The target is small ribosomal subunit protein uS8 from Nitrosomonas eutropha.

Target sequence: MCMTDPIADMLTRIRNAQAAEKKEVKIPSSKLKKAILKILKDEGYIESYQEIVSDGKLSVDICLKYFNGGPVISSLTRISKPGLRRYSSRNNLPKVMHGLGIAIVSTSKGVMTERSARAGGVGGELLCIVA

Starting nanobody, numbered sequentially along the chain: QVQLVESGGGLVQPGGSLRLSCAASGFTFRHMHMNWVRQPPGKGLEWVSAITSRRDKTYYADSVEGRFTIIRDNDKKMVYLQMTSLKTEDTAVYYCARVQFVLENGKLQLEPPEGQGTQVTVSS

The two are predicted to dock like this:
């Protein structure tokens, strides 16, 4: 399937699955999606994810995380888009409300949180904000 | 439709206290992180405080830390802001809002508030 923003698609599918209170959501796999999902898992926003083969294609099953009757993820915002890329230097990386959320940044050293990028002395492309 | 109704503002003297209230409806309140933002006269929106949907963490701007307390009641769908030791620079229209972000002019911005706000004026 031809898709203009696969990252935005993944975020929308997660949002829709949470609104429907689903336990899992399946998406087409990619390196960038898995890198983002690893951060979401390590930061406690999702329970887990697993790459699988479905109909001869790689997919990812994402196990969504809920607490006290509601989803752990409150907000998912796509920042950089294929038609309008957004970059930030090391010194301009955003802090999200004193740590309420995280920014996920694609850097020359890999995909990481804004905190890790700042500590590593790099800037990069602002992919999304999660809170 | 989403509604956020702020109340509790007023005129107070420096050093005084106020408690703001926000009644929410039209969305799944317990799923959303909530915040207070304010707009001082002639200035843009400033983030003030936030509270997680699970009530387990609160966050404050440096300018209000130690003086303001954010509280939520998920059963009543209410958010409160307890303000103490008020200063003239706290004068603003205060809004409650869901924690959401937009990108504007290349910068991460708070989503515009949805309610009318409540005026707080701190003056001798």
């Amino acid at each position: 399937m031809c898709m203009t923003d696969p990252i935005a698609d993944m975020l929308t599918r997660i949002r829709n699955a949470q609104a429907a209170e689903k336990k899992e959501v399946k998406i087409p796999s990619s390196k960038l999606k898995k890198a983002i999902l690893k951060i979401l898992k390590d930061e406690g926003y999702i329970e887990s994810y697993q790459e699988i083969v479905s109909d001869g294609k790689l997919s990812v099953d994402i196990c969504l995380k809920y607490f006290n009757g509601g989803p752990v993820i409150s907000s998912l915002t796509r920042i950089s888009k294929p038609g309008l890329r957004r970059y930030s230097s090391r010194n301009n990386l955003p802090k999200v409300m004193h740590g309420l959320g995280i920014a996920i940044v694609s850097t020359s050293k890999g995909v990481m949180t804004e905190r890790s990028a700042r500590a590593g002395g790099v800037g990069g492309e602002l992919l999304c904000i999660v809170a | 439709q989403v509604q956020l109704v702020e109340s509790g503002g007023g005129l107070v003297q420096p050093g005084g206290s106020l408690r703001l209230s926000c009644a929410a409806s039209g969305f799944t309140f317990r799923h959303m992180h909530m915040n207070w933002v304010r707009q001082p006269p002639g200035k843009g929106l400033e983030w003030v405080s936030a509270i997680t949907s699970r009530r387990d963490k609160t966050y404050y701007a440096d300018s209000v830390e130690g003086r303001f307390t954010i509280i939520r009641d998920n059963d009543k769908k209410m958010v409160y802001l307890q303000m103490t030791s008020l200063k003239t620079e706290d004068t603003a229209v205060y809004y409650c809002a869901r924690v959401q972000f937009v990108l504007e002019n290349g910068k991460l911005q708070l989503e515009p508030p949805e309610g009318q706000g409540t005026q707080v004026t701190v003056s001798s």

All structures and outcomes here are computer predictions, with nothing measured in a lab.

## Asparagine at 54

Problem: What does R54N do in the binder's second binding loop, CDR2?

Solution: Predicted affinity stays about level, and the parent sequence is kept. Like Arg54, Asn54 rests against target Phe67. It adds packing and a backbone hydrogen bond with target Asn68, while binder Tyr60 loses its backbone bond to target His98. Gain and loss may cancel.

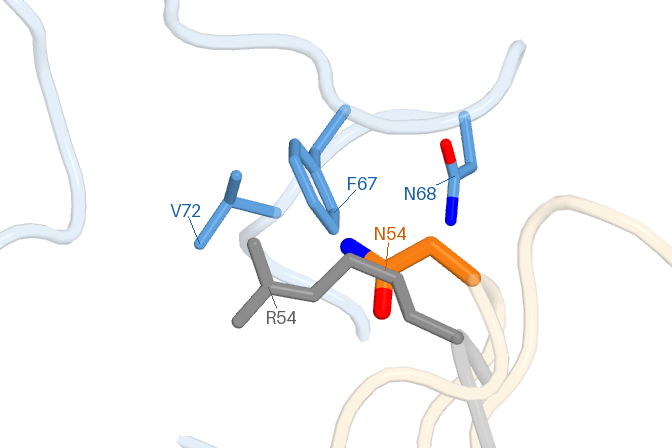
R54N beside target Phe67, Asn68 and Val72, with the old side chain gray, the new one orange and target residues blue. Each close-up shows one of several predicted models, with close polar atoms joined by dashes; the text follows the consensus of the predictions, so the two can differ.

## Leucines in two loops

Problem: How does H31L+R54L, spanning CDR1 and CDR2, fare?

Solution: It underperforms in silico and is dropped. In the parent sequence, His31 lies against target Pro71 and Arg54 against target Phe67. The variant cannot be placed reliably. This target loop may prefer polar partners, but neither replacement can be blamed alone.

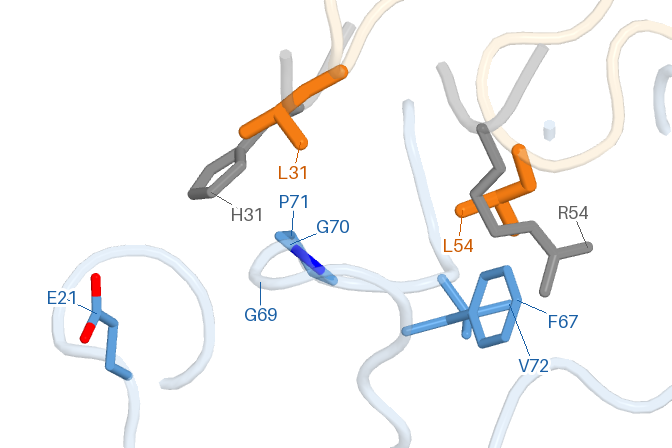
H31L+R54L near target Glu21, Phe67, Pro71 and Val72.

## Tyrosine at 54

Problem: What if R54Y puts an aromatic ring in CDR2?

Solution: Predicted affinity falls, so Arg54 stays. Tyrosine could in principle stack on target Phe67, but no dependable binding arrangement emerges. Since neutral asparagine is tolerated, the rigid ring is a likelier cause than the lost charge.

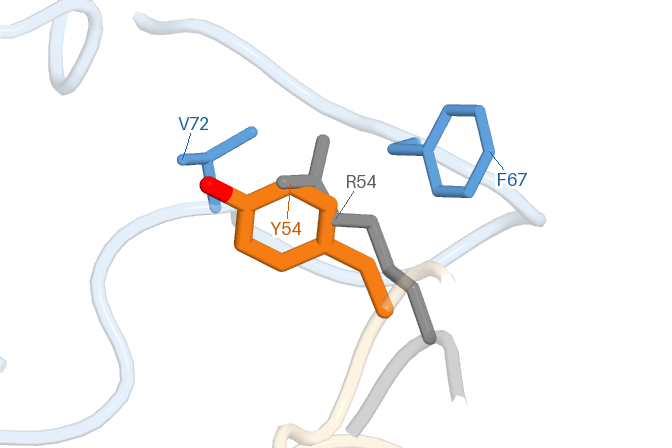
R54Y with target Phe67 and Val72.

## The base of CDR3

Problem: Does the extra carbon of V99L matter?

Solution: It is expected to hurt, and valine is retained. Binder Val99 nestles against target Met97 and Leu100. Leucine is also hydrophobic, so its longer shape may be the trouble, though its placement is uncertain.

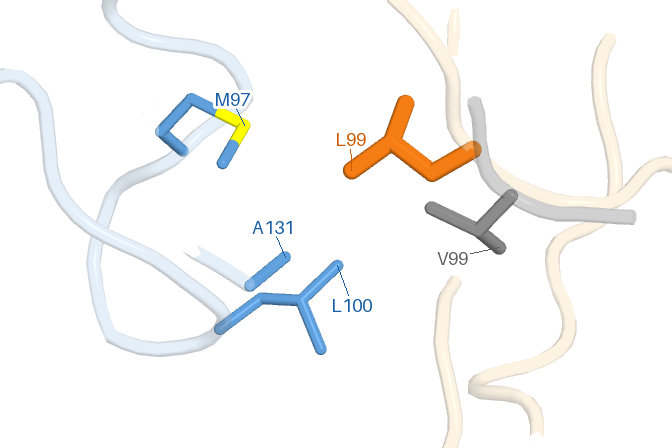
V99L among target Met97, Leu100 and Ala131.

## In and around CDR2

Problem: What comes of N35Q+A50V+T52I+S53R?

Solution: Predicted affinity decreases, and the set is discarded. The original binder residues only graze the target: Asn35 at Met97, Ala50 at Met97 and Leu100, Thr52 at Leu100, and Ser53 at Pro71. Every replacement is larger, so crowding is plausible, but there is no trustworthy complex to confirm it.

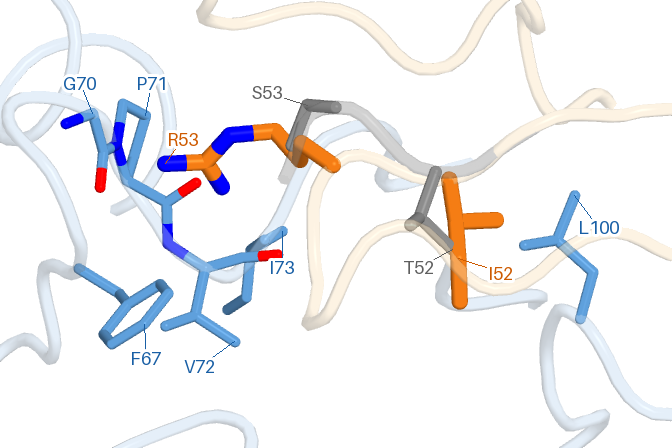
S53R+T52I overlaid on the parent sequence's pose, near target Phe67, Pro71, Val72 and Leu100.

## Phenylalanine at 35

Problem: How about N35F alone, in the strand following CDR1?

Solution: This is expected to reduce affinity and is not kept. Binder Asn35 just reaches target Met97. Aromatic rings often pair well with methionine, yet this variant finds no convincing fit, perhaps for lack of room.

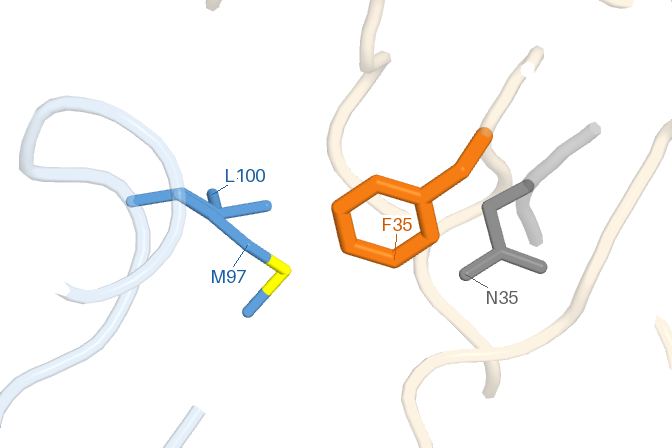
N35F next to target Met97 and Leu100.

## Across CDR1 and CDR3

Problem: What is the effect of H33D+V99M+L103I+L108Q?

Solution: The variant underperforms in silico, leaving the parent sequence in place. Binder His33 normally meets target Ser74, Leu100 and Ala131, while Val99 meets target Met97 and Leu100. Leu103 covers target Ile79 and Arg86, and Leu108 covers target Pro94 and Ile129. The new contacts are unresolved, but aspartate and glutamine may be too polar for these largely hydrophobic surfaces.

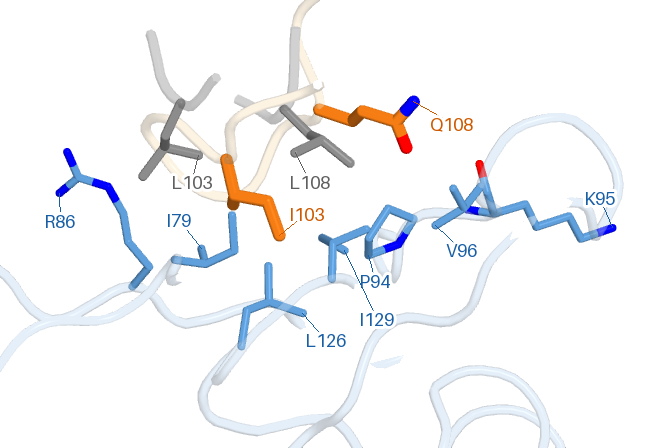
L108Q+L103I overlaid on the parent sequence's pose, with target Ile79, Arg86, Pro94 and Ile129.

## Aspartate at 59

Problem: What happens with Y59D, in the strand after CDR2?

Solution: Predicted affinity falls, and tyrosine stays. Binder Tyr59 lies across target His98, Gly99 and Leu100. Aspartate's position is unclear, but a short, charged side chain probably covers this loop poorly and is costly to bury.

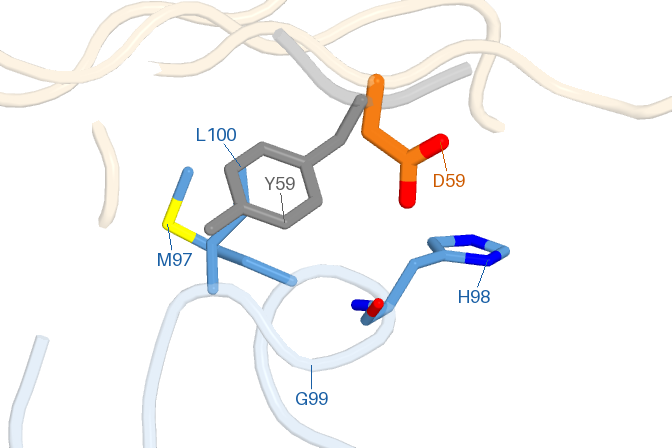
Y59D beside the target loop from Met97 to Leu100.

## Asparagine at 101

Problem: How does the binder respond to F101N in CDR3?

Solution: The replacement is expected to hurt and is rejected. Binder Phe101 sits on a hydrophobic patch of target Val96, Met97 and Ile129. Small, polar asparagine probably cannot replace that packing, and the variant has no well-defined binding mode.

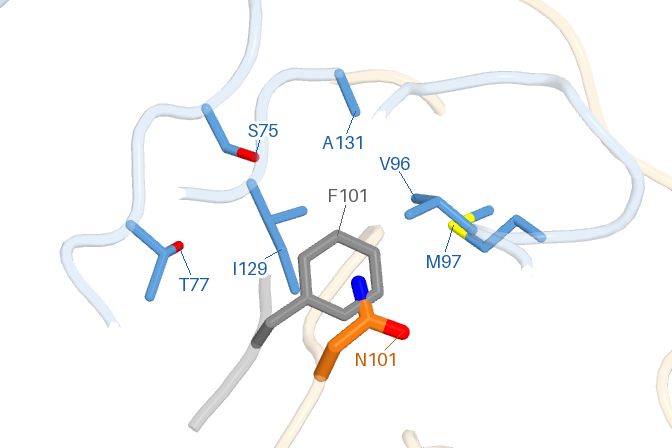
F101N with target Val96, Met97, Ile129 and neighbors.

## Tyrosine at 103

Problem: What does L103Y do farther along CDR3?

Solution: Predicted affinity rises sharply, and this variant becomes the parent sequence. Leu103 touches target Ile79 and Arg86, whereas Tyr103 touches Ile79 and Leu126. Binder Phe101 also gains target Ala131, and binder Leu108 gains target Val96. The larger ring may seat the whole loop more snugly on the target's hydrophobic surface.

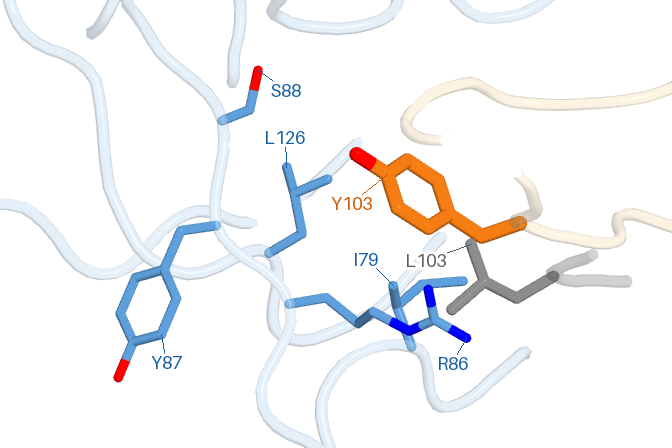
L103Y among target Ile79, Arg86, Tyr87, Ser88 and Leu126.

## Positions 54, 56, 59 and 111

Problem: With Tyr103 in place, how does R54N+D56G+Y59I+E111S compare?

Solution: It outperforms the parent sequence in silico, and all four replacements carry forward. Arg54 had packed against target Phe67, Asn68 and Val72 and bonded to the Pro71 backbone. Asn54 instead hydrogen-bonds to the backbone of target Phe67, Gly70 and Pro71, with a backbone bond to Asn68 too.

Ile59 keeps target His98 and Leu100 and exchanges Gly99 for Met97. Gly56 gives up a faint touch on target Phe67, and position 111 has no lasting contact either way. Target Leu100 loses binder His33 and Val99 but gains Lys57, while His33 picks up target Met97. A compact amide may suit the exposed loop backbone, but R54N alone was neutral earlier, so credit belongs to the set.

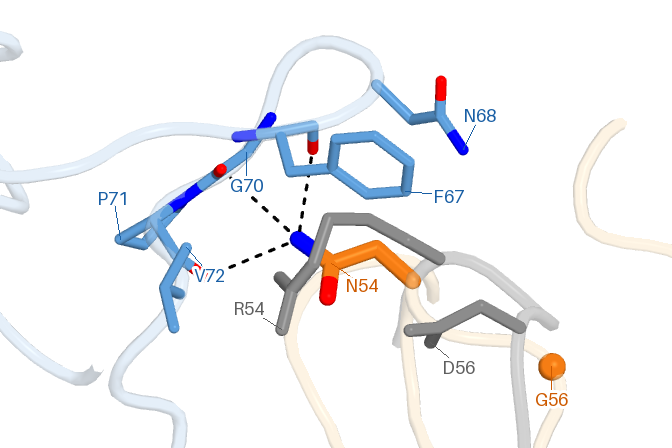
R54N+D56G by target Phe67, Asn68, Gly70, Pro71 and Val72.

## Neighboring pairs in CDR1 and CDR2

Problem: What follows from M32Q+H33L+S53K+N54Y?

Solution: Predicted affinity decreases steeply, so none is adopted. Binder Met32 and Ser53 only skim target Ser74, but His33 contacts target Ser74, Met97 and Ala131, and Asn54 bonds to the target's loop backbone. No credible complex is predicted. Losing those bonds may contribute, in keeping with tyrosine's earlier showing at 54.

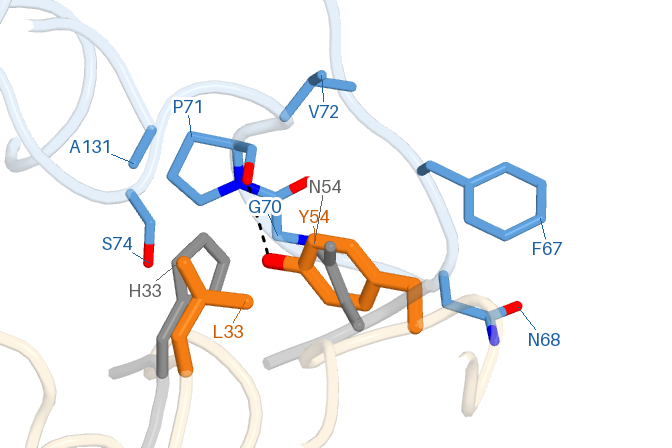
N54Y+H33L near target Phe67, Pro71, Ser74 and Ala131.

## The CDR3 backbone

Problem: What does G106A+L110P change?

Solution: The pair is expected to enhance affinity and joins the parent sequence. Contacts do not explain why: binder residue 106 brushes target Asn92 before and after, and residue 110 has no persistent target partner. Alanine and proline both restrict backbone motion, so they may hold CDR3 nearer its bound shape.

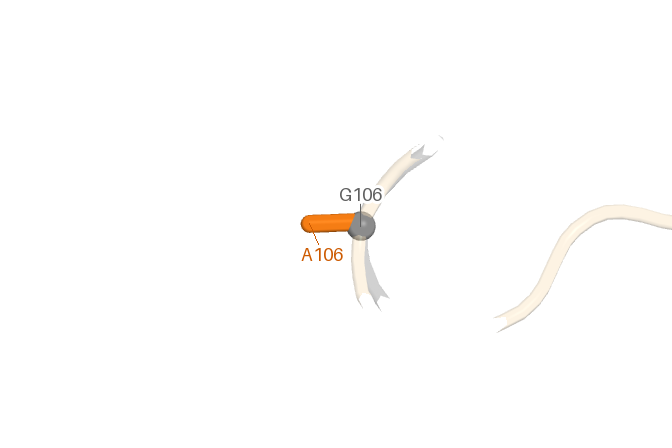
G106A, with no target residue close enough to draw.

## Four smaller side chains

Problem: How does K57V+I59V+F101L+Y103F perform?

Solution: It is expected to reduce affinity greatly and is set aside. Binder Lys57 and Ile59 share target Leu100. Phe101 now spans target Ser75, Thr77, Val96, Met97, Ile129 and Ala131. Tyr103 lies against target Ile79, Arg86 and Leu126, with a backbone bond to Arg86. Trimming all four may loosen several patches at once, although the variant's geometry is too uncertain to tell.

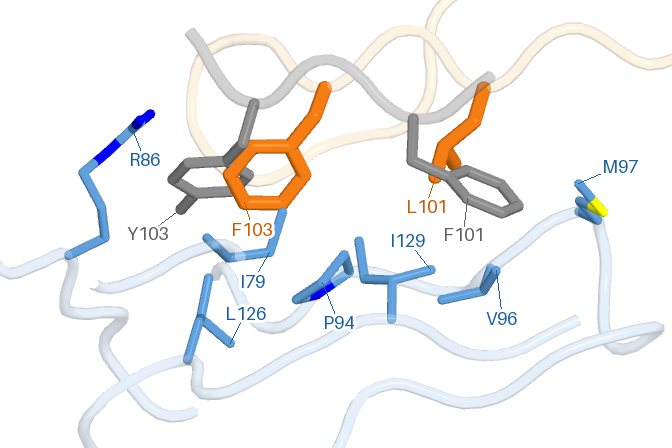
F101L+Y103F with target Ile79, Arg86, Val96, Met97, Leu126 and Ile129.

## Across the three loops

Problem: Where does H33D+S53I+R55N+A106I lead?

Solution: Predicted affinity falls far below that of the parent sequence, which stands. There, His33 makes a backbone bond to target Ser74 and contacts Met97 and Ala131, while Arg55 leans on target Phe67. Ser53 and Ala106 lightly touch target Ser74 and Asn92, respectively. The variant has no reliable placement. Both variants containing Asp33 underperform, suggesting that an acid is unwelcome there, but neither isolates it.

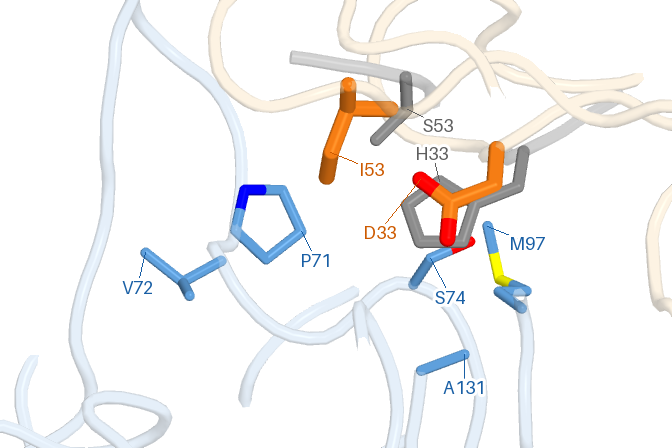
H33D+S53I near target Pro71, Val72, Ser74, Met97 and Ala131.

## What the predictions favor

The best design carries R54N+D56G+Y59I+L103Y+G106A+L110P+E111S. Its modelled interface is confident, and its predicted affinity is far above that of the start.

Best sequence: QVQLVESGGGLVQPGGSLRLSCAASGFTFRHMHMNWVRQPPGKGLEWVSAITSNRGKTIYADSVEGRFTIIRDNDKKMVYLQMTSLKTEDTAVYYCARVQFVYENAKLQPSPPEGQGTQVTVSS

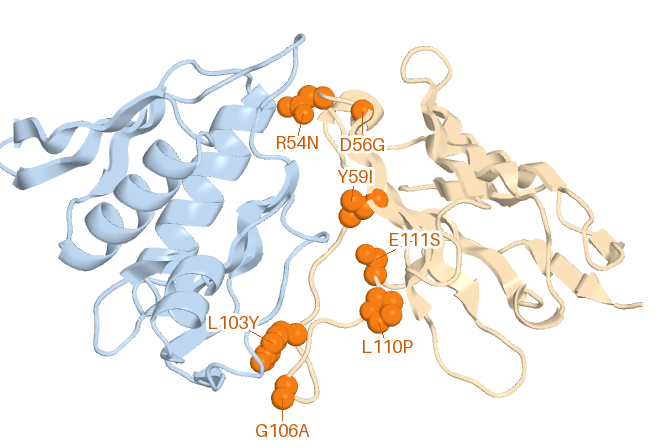
The whole final complex, with the target pale blue, the binder pale orange and side chains that differ from the start as orange spheres.

The predictions favor large aromatic and hydrophobic side chains in CDR3. Binder Phe101 covers the target patch around Val96, Met97 and Ile129, supported by Val99 on target Met97 and Leu108 on target Pro94 and Ile129. Tyr103, the clearest single gain, bridges target Ile79, Arg86 and Leu126, and neighboring Glu104 forms a salt bridge with that arginine. Ala106 and Pro110 are favored as a pair, possibly for stiffness.

The target loop from Met97 to Leu100 suits nonpolar packing, supplied by binder Trp47, Ile59 and probably the carbon chain of Lys57. Elsewhere, polar side chains fit. Binder His31 and His33 pack against the target and make backbone bonds to its Ser74, Asn54 and Arg55 meet target Phe67, and Arg30 forms a salt bridge with target Glu21.

The predictions disfavor extra bulk at binder positions 35 and 99, tyrosine at 54, aspartate at 59 and asparagine at 101. Replacing His33, or shrinking several packing residues together, also looks risky, though that evidence comes only from combined replacements.